Q: The target is a sulfotransferase from Caldilineaceae.

Target sequence: MMTRYAIFGLPRTGSSLLGTILAGQPSSVYDMEMLHPRRWRGWHRLPYRFLRLYPHPYLNYRERTTRRQGGRLYGFKLFPQHVRSPRRVLLELDRQGWRILHVQRRNLFDQVLSVLVARHTGRFNSAHTDALPHLHFDAAVVEREMERRRKRIPQIDEMLRGIEHIDVVYEEDLSDRSRWDALLARIGADWGMSFAPAQTAYQKTWQRPYSEIVVNYAELRLQFEAPHP

Starting minibinder: MKVYKFKELNALAIEEEDALYIAIPKKKKLFVFVSPDVKKEEAIEKGKEIAEKLGKIEEIKYKKPKELNFVVIKIKLKKGKKFE

Computed backbone of the complex, before any changes:
């Protein structure tokens, strides 16, 4: 019997790390953000338009391929913008017996700063690496992005209303490697399966501390890094 | 073989054991998705089998996206048979 899962949530909440942990399990296949529009550029954008509306024939194909290859665990990462109607897709996944993991991160400042830095360093990564930009983020921009994300969170909750899922919280479940086996045990109890010990040694390979990249980091942190609610 | 009709989009999805086909009859195109572990020659042959039932093949384009676990083959067809 093959277990099927979807990792759902907002970007910059640890969803990639969660996917990597699950992908490291025996007989595990993980398709990452397979419905991301950038993967469907050029001449194969035509079939993608149909999959945004009805992804299930493609998901069925991936499940069959995984099973034929001896896979026992199959999953992918879904952001709400990947599909035309996230709630309809989630309801159908649930109806078909897919397991849903809702990944989230409590610290809004960390999330927003991660988004802003990634937005700008995308252009930096195409330039010389020894000339790092010194980024300055207007406090008003940070505040506005934090408010946008604060409003987005209840929308995500509404998309999941009445749908069975496991909540995964970055600060509690993912930020400390020593917590990963407990997370897998909790997921396994709900899914009726056993996981091997976490085998990935996930490490950031290049990311510099934001204090070295953002010239006003300390000021922003003091203004926006509130005690956890 | 399982067939899905996307009436809103004028397209068909055809599921087979190890492939997914998306046919767009008005554009005379067939898109074939196969596992990345299927050899290029085998993937193209799978696409030809379905395409020849649909019409005469004009062009075959093969792409293996680096970040995806599948291969996509686009097959351009001349006017031919229609799906039922």
């Amino acid at each position: 019997m093959m277990t099927r899962y979807a990792i759902f949530g907002l970007p910059r909440t640890g969803s990639s790390l969660l996917g990597t942990i699950l992908a490291g399990q025996p007989s595990s296949v993980y398709d990452m953000e397979m419905l991301h529009p950038r993967r469907w550029r050029g001449w194969h954008r035509l079939p993608y338009r149909f999959l945004r509306l009805y992804p299930h024939p493609y998901l069925n194909y991936r499940e069959r391929t995984t099973r034929r290859q001896g896979g026992r665990l199959y999953g992918f990462k879904l952001f709400p913008q990947h599909v035309r109607s996230p709630r309809r897709v989630l309801l159908e996944l649930d109806r078909q017996g897919w397991r849903i993991l809702h990944v989230q991160r409590r610290n809004l400042f960390d999330q927003v700063l991660s988004v802003l830095v990634a937005r700008h360093t995308g252009r930096f990564n195409s330039a010389h690496t020894d000339a790092l930009p010194h980024l300055h983020f207007d406090a008003a921009v940070v505040e506005r992005e934090m408010e946008r994300r604060r409003k987005r969170i209840p929308q995500i909750d509404e998309m999941l209303r009445g749908i069975e899922h496991i909540d995964v919280v970055y600060e509690e479940d993912l930020s400390d490697r020593s917590r990963w086996d407990a997370l897998l045990a909790r997921i396994g109890a709900d899914w009726g399966m056993s996981f091997a010990p976490a085998q990935t040694a996930y490490q950031k390979t290049w990311q510099r501390p934001y204090s070295e990249i953002v010239v006003n980091y300390a000021e922003l942190r003091l203004q926006f890094e509130a005690p956890h609610p | 073989m399982k067939v899905y009709k996307f009436k809103e989009l004028n397209a068909l999805a055809i599921e087979e054991e190890d492939a997914l086909y998306i046919a767009i009859p008005k554009k005379k195109k067939l898109f074939v998705f196969v596992s990345p572990d299927v050899k290029k020659e085998e993937a193209i042959e799978k696409g030809k089998e379905i395409a020849e039932k649909l019409g005469k093949i004009e062009e075959i384009k093969y792409k293996k996206p680096k970040e995806l676990n599948f291969v996509v083959i686009k097959i351009k067809l001349k006017k031919g048979k229609k799906f039922e």

All structures and binding effects here are computed, and none has been measured.

What does p.Leu9Glu+p.Glu16Trp+p.Lys74Trp do to the binder?

A: Predicted binding is essentially unchanged, so the start remains the working design. In a loop, Glu9 keeps leucine's contact with target Phe50 but loses Leu53. On the strands, Trp16 gives up a backbone hydrogen bond to target Arg64, while Trp74 meets target Trp43 as lysine does.

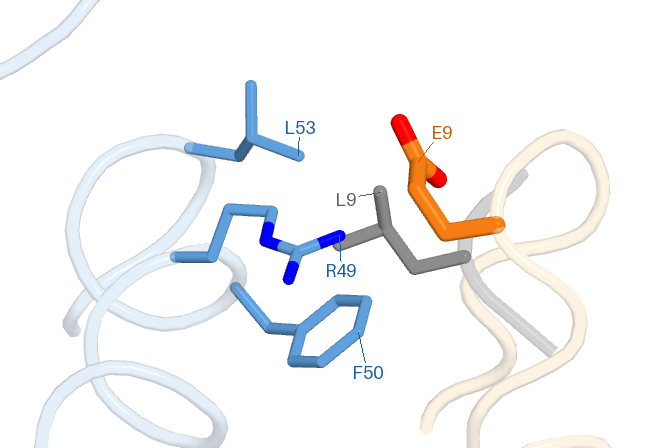
Close-up of p.Leu9Glu with target Arg49, Phe50 and Leu53, showing the old side chain in gray, the new in orange and target residues in blue. Throughout, dashed lines are the polar contacts of just the one model drawn; the text follows the consensus of the predictions, so the two can differ.

Q: What about p.Ile24His, on the third strand?

A: This substitution is expected to reduce affinity and is dropped. Ile24 rests against target Leu46 and Phe50, whereas the histidine variant cannot be placed reliably. A polar ring probably suits that greasy helical surface poorly.

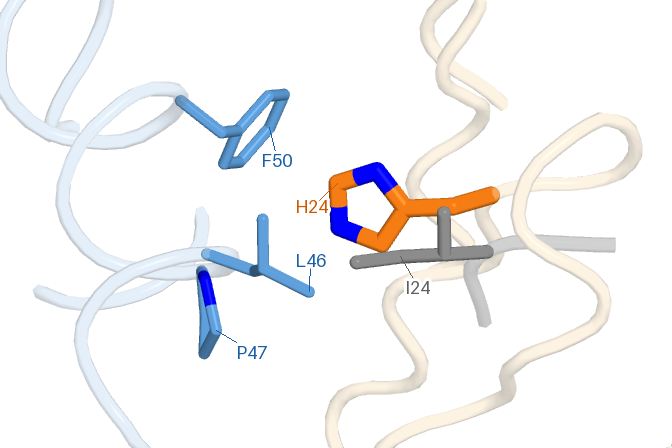
The p.Ile24His substitution beside target Leu46, Pro47 and Phe50.

Q: And p.Leu20Ile, on the same strand?

A: Predicted binding stays about level, and Leu20 is retained. Isoleucine loses target Pro57 but still reaches Tyr58 and Tyr61, suggesting that either branched hydrocarbon can cover these rings.

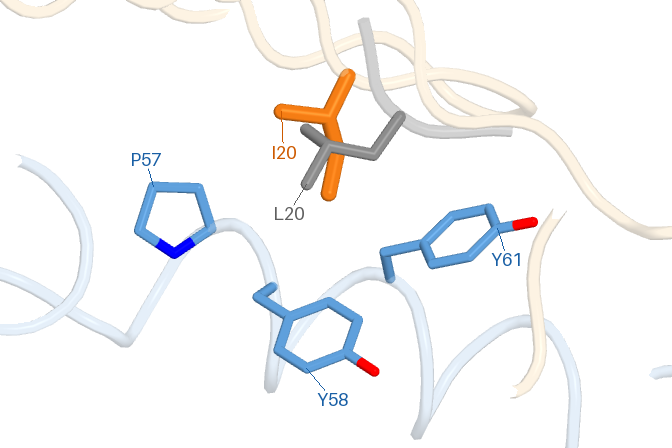
The p.Leu20Ile substitution with target Pro57, Tyr58 and Tyr61.

Q: How does p.Leu12Phe+p.Asn69Gln fare?

A: Predicted binding is improved, making this the working design. Strand position 12 has no lasting target contact with either residue. In a loop, Asn69 hydrogen-bonds to target Tyr30, Asp31 and Arg62, whereas Gln69 only grazes Tyr61. Elsewhere, binder Ala19 gains a backbone hydrogen bond to target Arg64, and binder Pro36 meets Thr65. The contacts do not clearly explain the gain, and neither substitution can be credited alone.

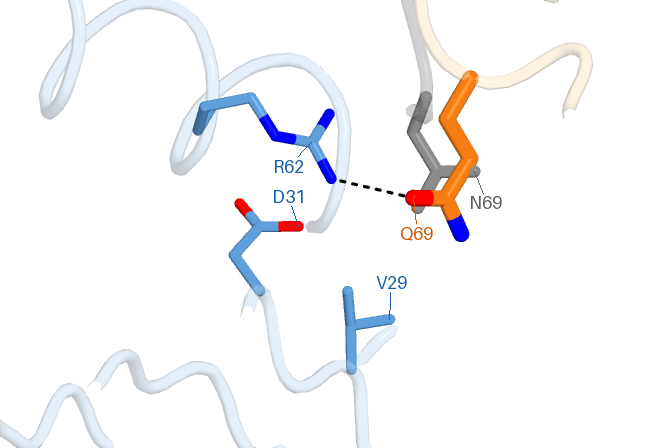
The p.Asn69Gln substitution with target Val29, Asp31 and Arg62, the old binder overlaid on the new pose.

Q: What happens with p.Asp18Asn, in a loop?

A: It is expected to reduce affinity sharply and is set aside. Asp18 only brushes target Arg68, and the variant has no dependable pose. The substitution removes a negative charge near arginine, but so light a contact hardly explains the size of the loss.

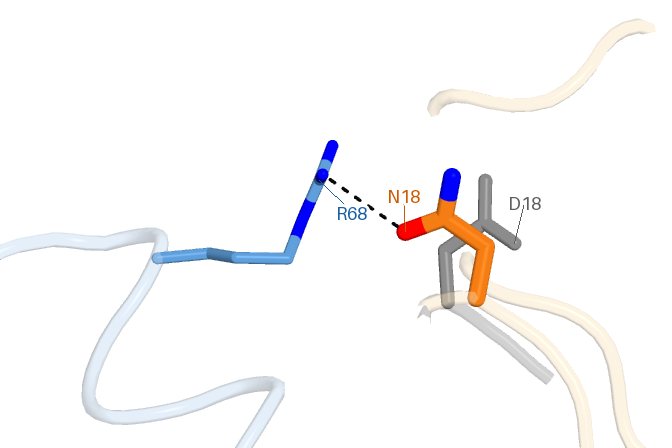
The p.Asp18Asn substitution beside target Arg68.

Q: What does p.Leu9Phe do?

A: Predicted binding is greatly reduced, so Leu9 stays. Phenylalanine keeps target Phe50 and Leu53 but trades Tyr54 for Arg49. Farther away, binder Phe33 loses target Tyr58 and Tyr61, and the Ala19 backbone bond disappears. The bulkier ring may shift the binder along the target.

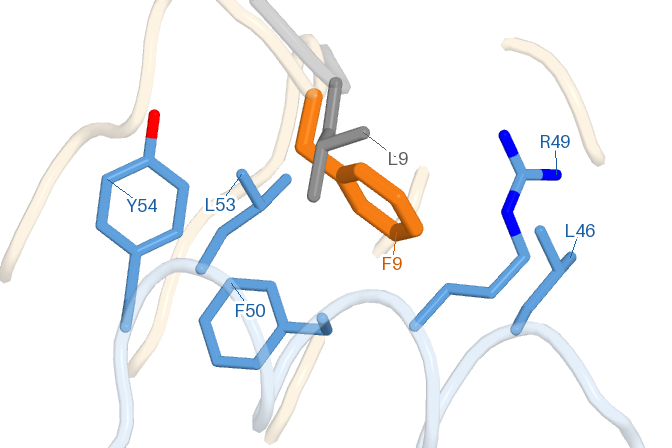
The p.Leu9Phe substitution among target Leu46, Arg49, Phe50, Leu53 and Tyr54.

Q: And p.Lys63Tyr+p.Pro65Ala, on the fifth strand and the following loop?

A: The pair is expected to reduce affinity and is not kept. Both new residues touch target Trp43, where the old ones have no stable contact here. However, binder Glu15 no longer lies against target Asn60, nor Pro36 against Thr65. Added contact around the tryptophan may come at a cost elsewhere.

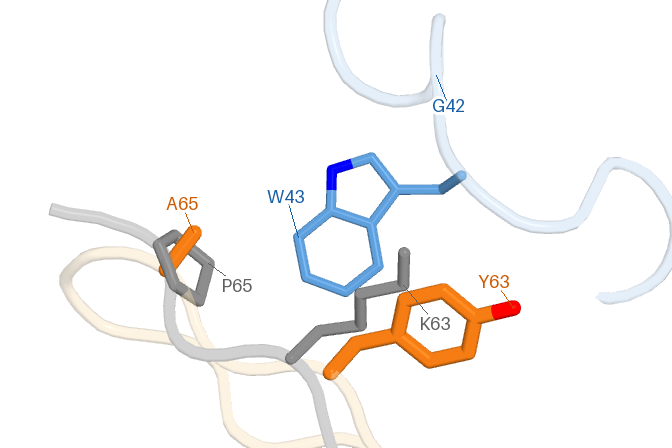
The p.Lys63Tyr+p.Pro65Ala pair near target Gly42 and Trp43.

Q: What comes of p.Leu20Arg+p.Lys27Val+p.Phe33Asn?

A: Predicted binding is strongly reduced, leaving the working design as it is. No trustworthy pose emerges. Before the change, binder Leu20 covers target Pro57, Tyr58 and Tyr61, loop residue Lys27 touches Leu46, and strand residue Phe33 meets Trp40, Pro47 and both tyrosines. Putting charged and polar groups against those rings is a plausible cause, though the substitutions are not separated.

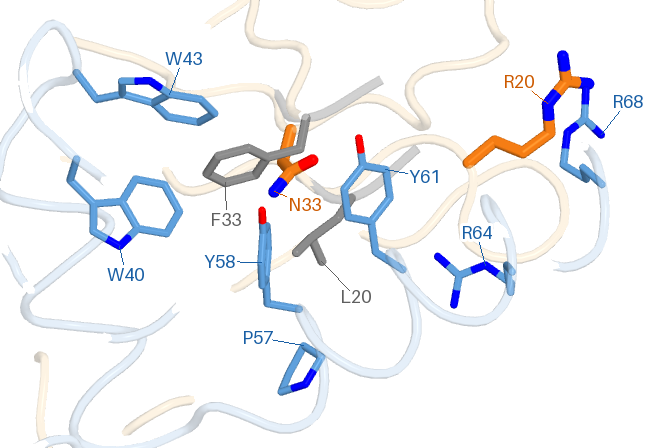
The p.Leu20Arg+p.Phe33Asn substitutions with target Trp40, Trp43, Pro57, Tyr58, Tyr61, Arg64 and Arg68, the variant overlaid on the earlier design's pose.

Q: What about p.Glu8Asp+p.Glu17Gln, both in loops?

A: Predicted binding is reduced, and both glutamates stay. Asp8 preserves the hydrogen bond to target Tyr54 and also leans against that residue. Gln17 keeps a backbone bond to target Arg64 but, being neutral, loses the salt bridge to Arg68. Binder Glu15 also loses its hydrogen bond to target Asn60. These polar losses may account for the decline.

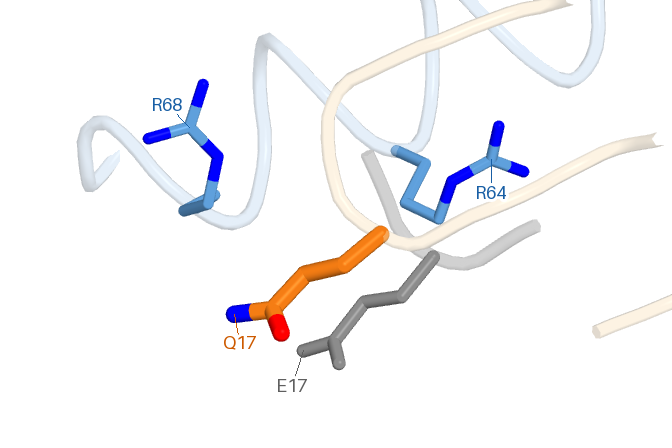
The p.Glu17Gln substitution with target Arg64 and Arg68.

Q: How does p.Phe31Leu+p.Phe70Leu+p.Val72Ala fare?

A: This variant is expected to reduce affinity greatly and is discarded. Its placement is uncertain. In the working design, strand residue Phe31 contacts target Leu46 and Pro47, while loop residue Phe70 and strand residue Val72 meet Trp43. Shrinking them together probably leaves too little hydrophobic surface against that helix.

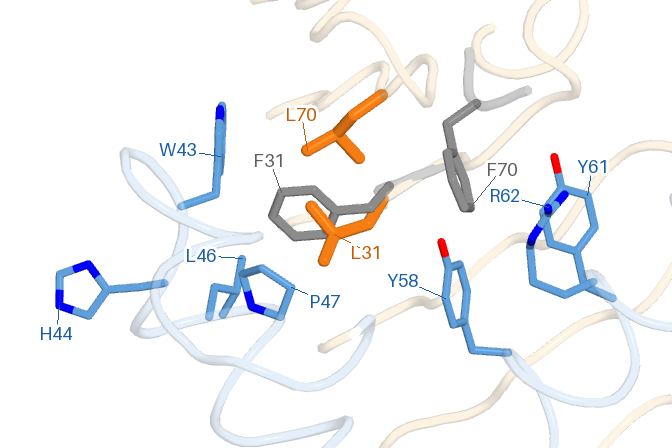
The p.Phe31Leu+p.Phe70Leu substitutions with target Trp43, His44, Leu46, Pro47, Tyr58, Tyr61 and Arg62.

Q: What does p.Phe6Asp+p.Asp18Asn+p.Gln69Asn do?

A: The combination is expected to enhance affinity and becomes the working design. On the first strand, Asp6 keeps phenylalanine's contacts with target Phe50 and Tyr54 and adds a hydrogen bond to the tyrosine. Asn18 hydrogen-bonds to target Arg68, while the restored Asn69 has no persistent contact. Binder Tyr4 also gains target Phe50, and Ile22 gains Pro47 and Leu51. Since p.Asp18Asn alone fares badly, its effect seems to depend on the accompanying substitutions.

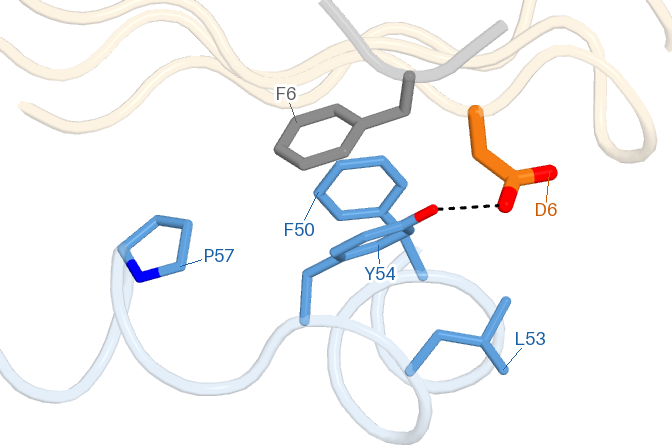
The p.Phe6Asp substitution with target Phe50, Leu53, Tyr54 and Pro57.

Q: And p.Lys29Ile, on the fourth strand?

A: Predicted binding is much reduced, so Lys29 remains. Lysine reaches target Leu46, perhaps with its long carbon chain, whereas isoleucine makes no regular contact. Binder Glu17 and Asn18 also lose hydrogen bonds to target Arg68, hinting at a wider shift.

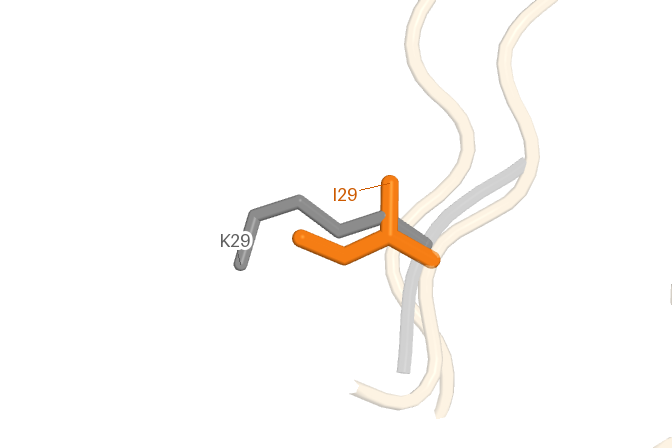
The p.Lys29Ile substitution, with the old binder overlaid on the new pose and no target residue near enough to draw.

Q: What happens with p.Asn18Tyr+p.Lys27Ser?

A: Predicted binding hardly moves, and the pair is not adopted. Tyr18 lies against target Arg68 instead of hydrogen-bonding to it, and Ser27 still touches target Leu46. New hydrogen bonds from binder Tyr4 to target Asn60, and from the Ala19 backbone to Arg64, may compensate.

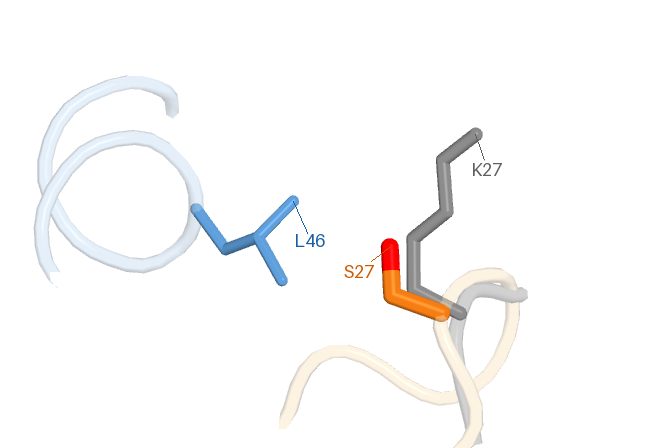
The p.Lys27Ser substitution beside target Leu46.

Q: What about p.Lys29Ala+p.Val34Trp+p.Lys63Val, all on strands?

A: These are expected to reduce affinity and are left behind. Trp34 preserves a backbone hydrogen bond to target Tyr61, and Val63 touches target Trp43 as lysine now does. Ala29 loses target Leu46, and the Glu17 backbone bond to target Arg68 disappears. That echoes p.Lys29Ile, although position 29 is not isolated here.

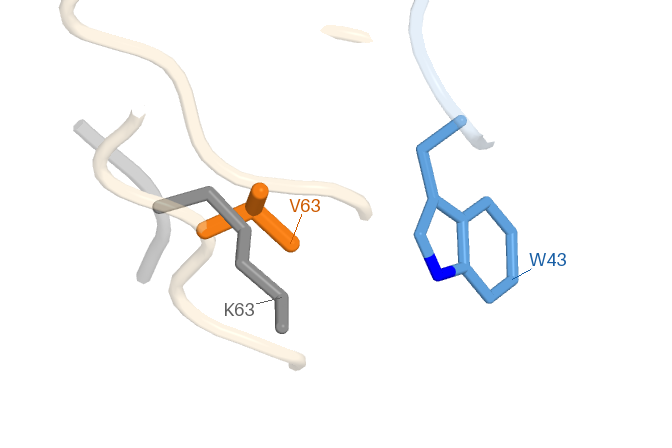
The p.Lys63Val substitution beside target Trp43.

Q: What does p.Pro25Leu do, on the third strand?

A: Predicted binding is improved, and the substitution is kept. Neither residue makes sustained contact with the target, so the effect is probably indirect, perhaps through relieving proline's constraint on the strand. Binder Phe33 gains target Trp43 and Leu46. The improvement comes even though binder Lys27 and Lys29 lose Leu46 and Lys26 approaches the like-charged target Arg49.

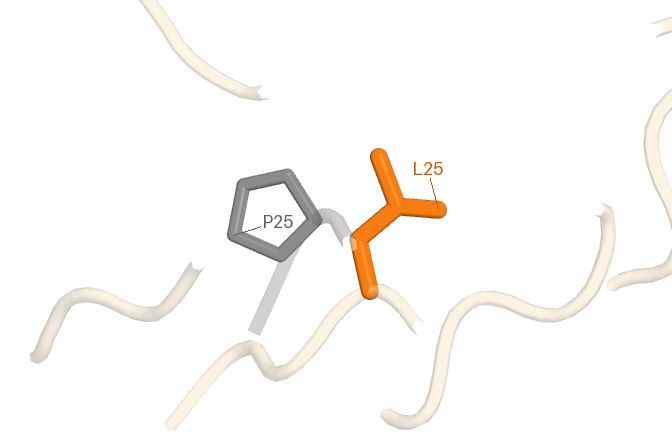
The p.Pro25Leu substitution, with no target residue close enough to show.

Q: Which design is best overall?

A: This latest one, whose predicted binding is greatly improved over the start, with a confidently modelled interface. It carries p.Phe6Asp+p.Leu12Phe+p.Asp18Asn+p.Pro25Leu, position 69 having returned to asparagine.

Final sequence: MKVYKDKELNAFAIEEENALYIAILKKKKLFVFVSPDVKKEEAIEKGKEIAEKLGKIEEIKYKKPKELNFVVIKIKLKKGKKFE

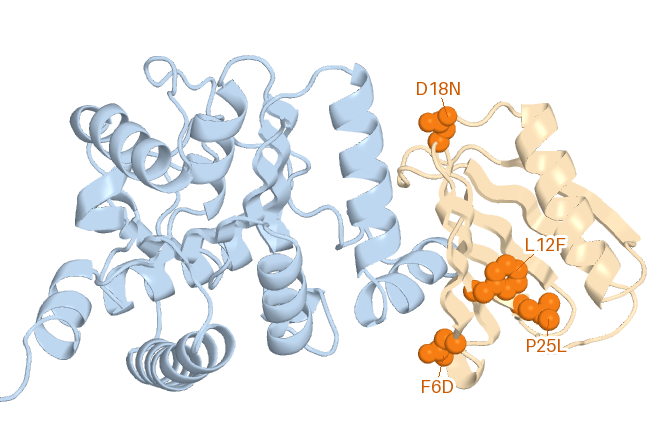
The final complex, with the target in pale blue, the binder in pale orange and side chains that differ from the start as orange spheres.

Q: What does this target want from a binder?

A: The predictions favor a hydrophobic sheet face against the target's helices. Leucine or isoleucine at binder position 20 covers target Tyr58 and Tyr61, while Ile22 and Ile24 cover Leu46, Phe50 and Leu51. Binder Phe31, Phe33, Phe70 and Val72 supply bulk around target Trp43, Leu46 and Pro47, though they are changed only in groups.

At the edges, the predictions favor polar partners: binder Asp6 for target Tyr54, Glu15 for Asn60 and Arg64, and, in the right context, Asn18 for Arg68. They also support keeping Glu17 and Lys29, and leucine over proline at 25.

They argue against making the hydrophobic face polar, shrinking several of its side chains together, or placing phenylalanine at 9. Extra contact with target Trp43 does not by itself ensure better predicted binding.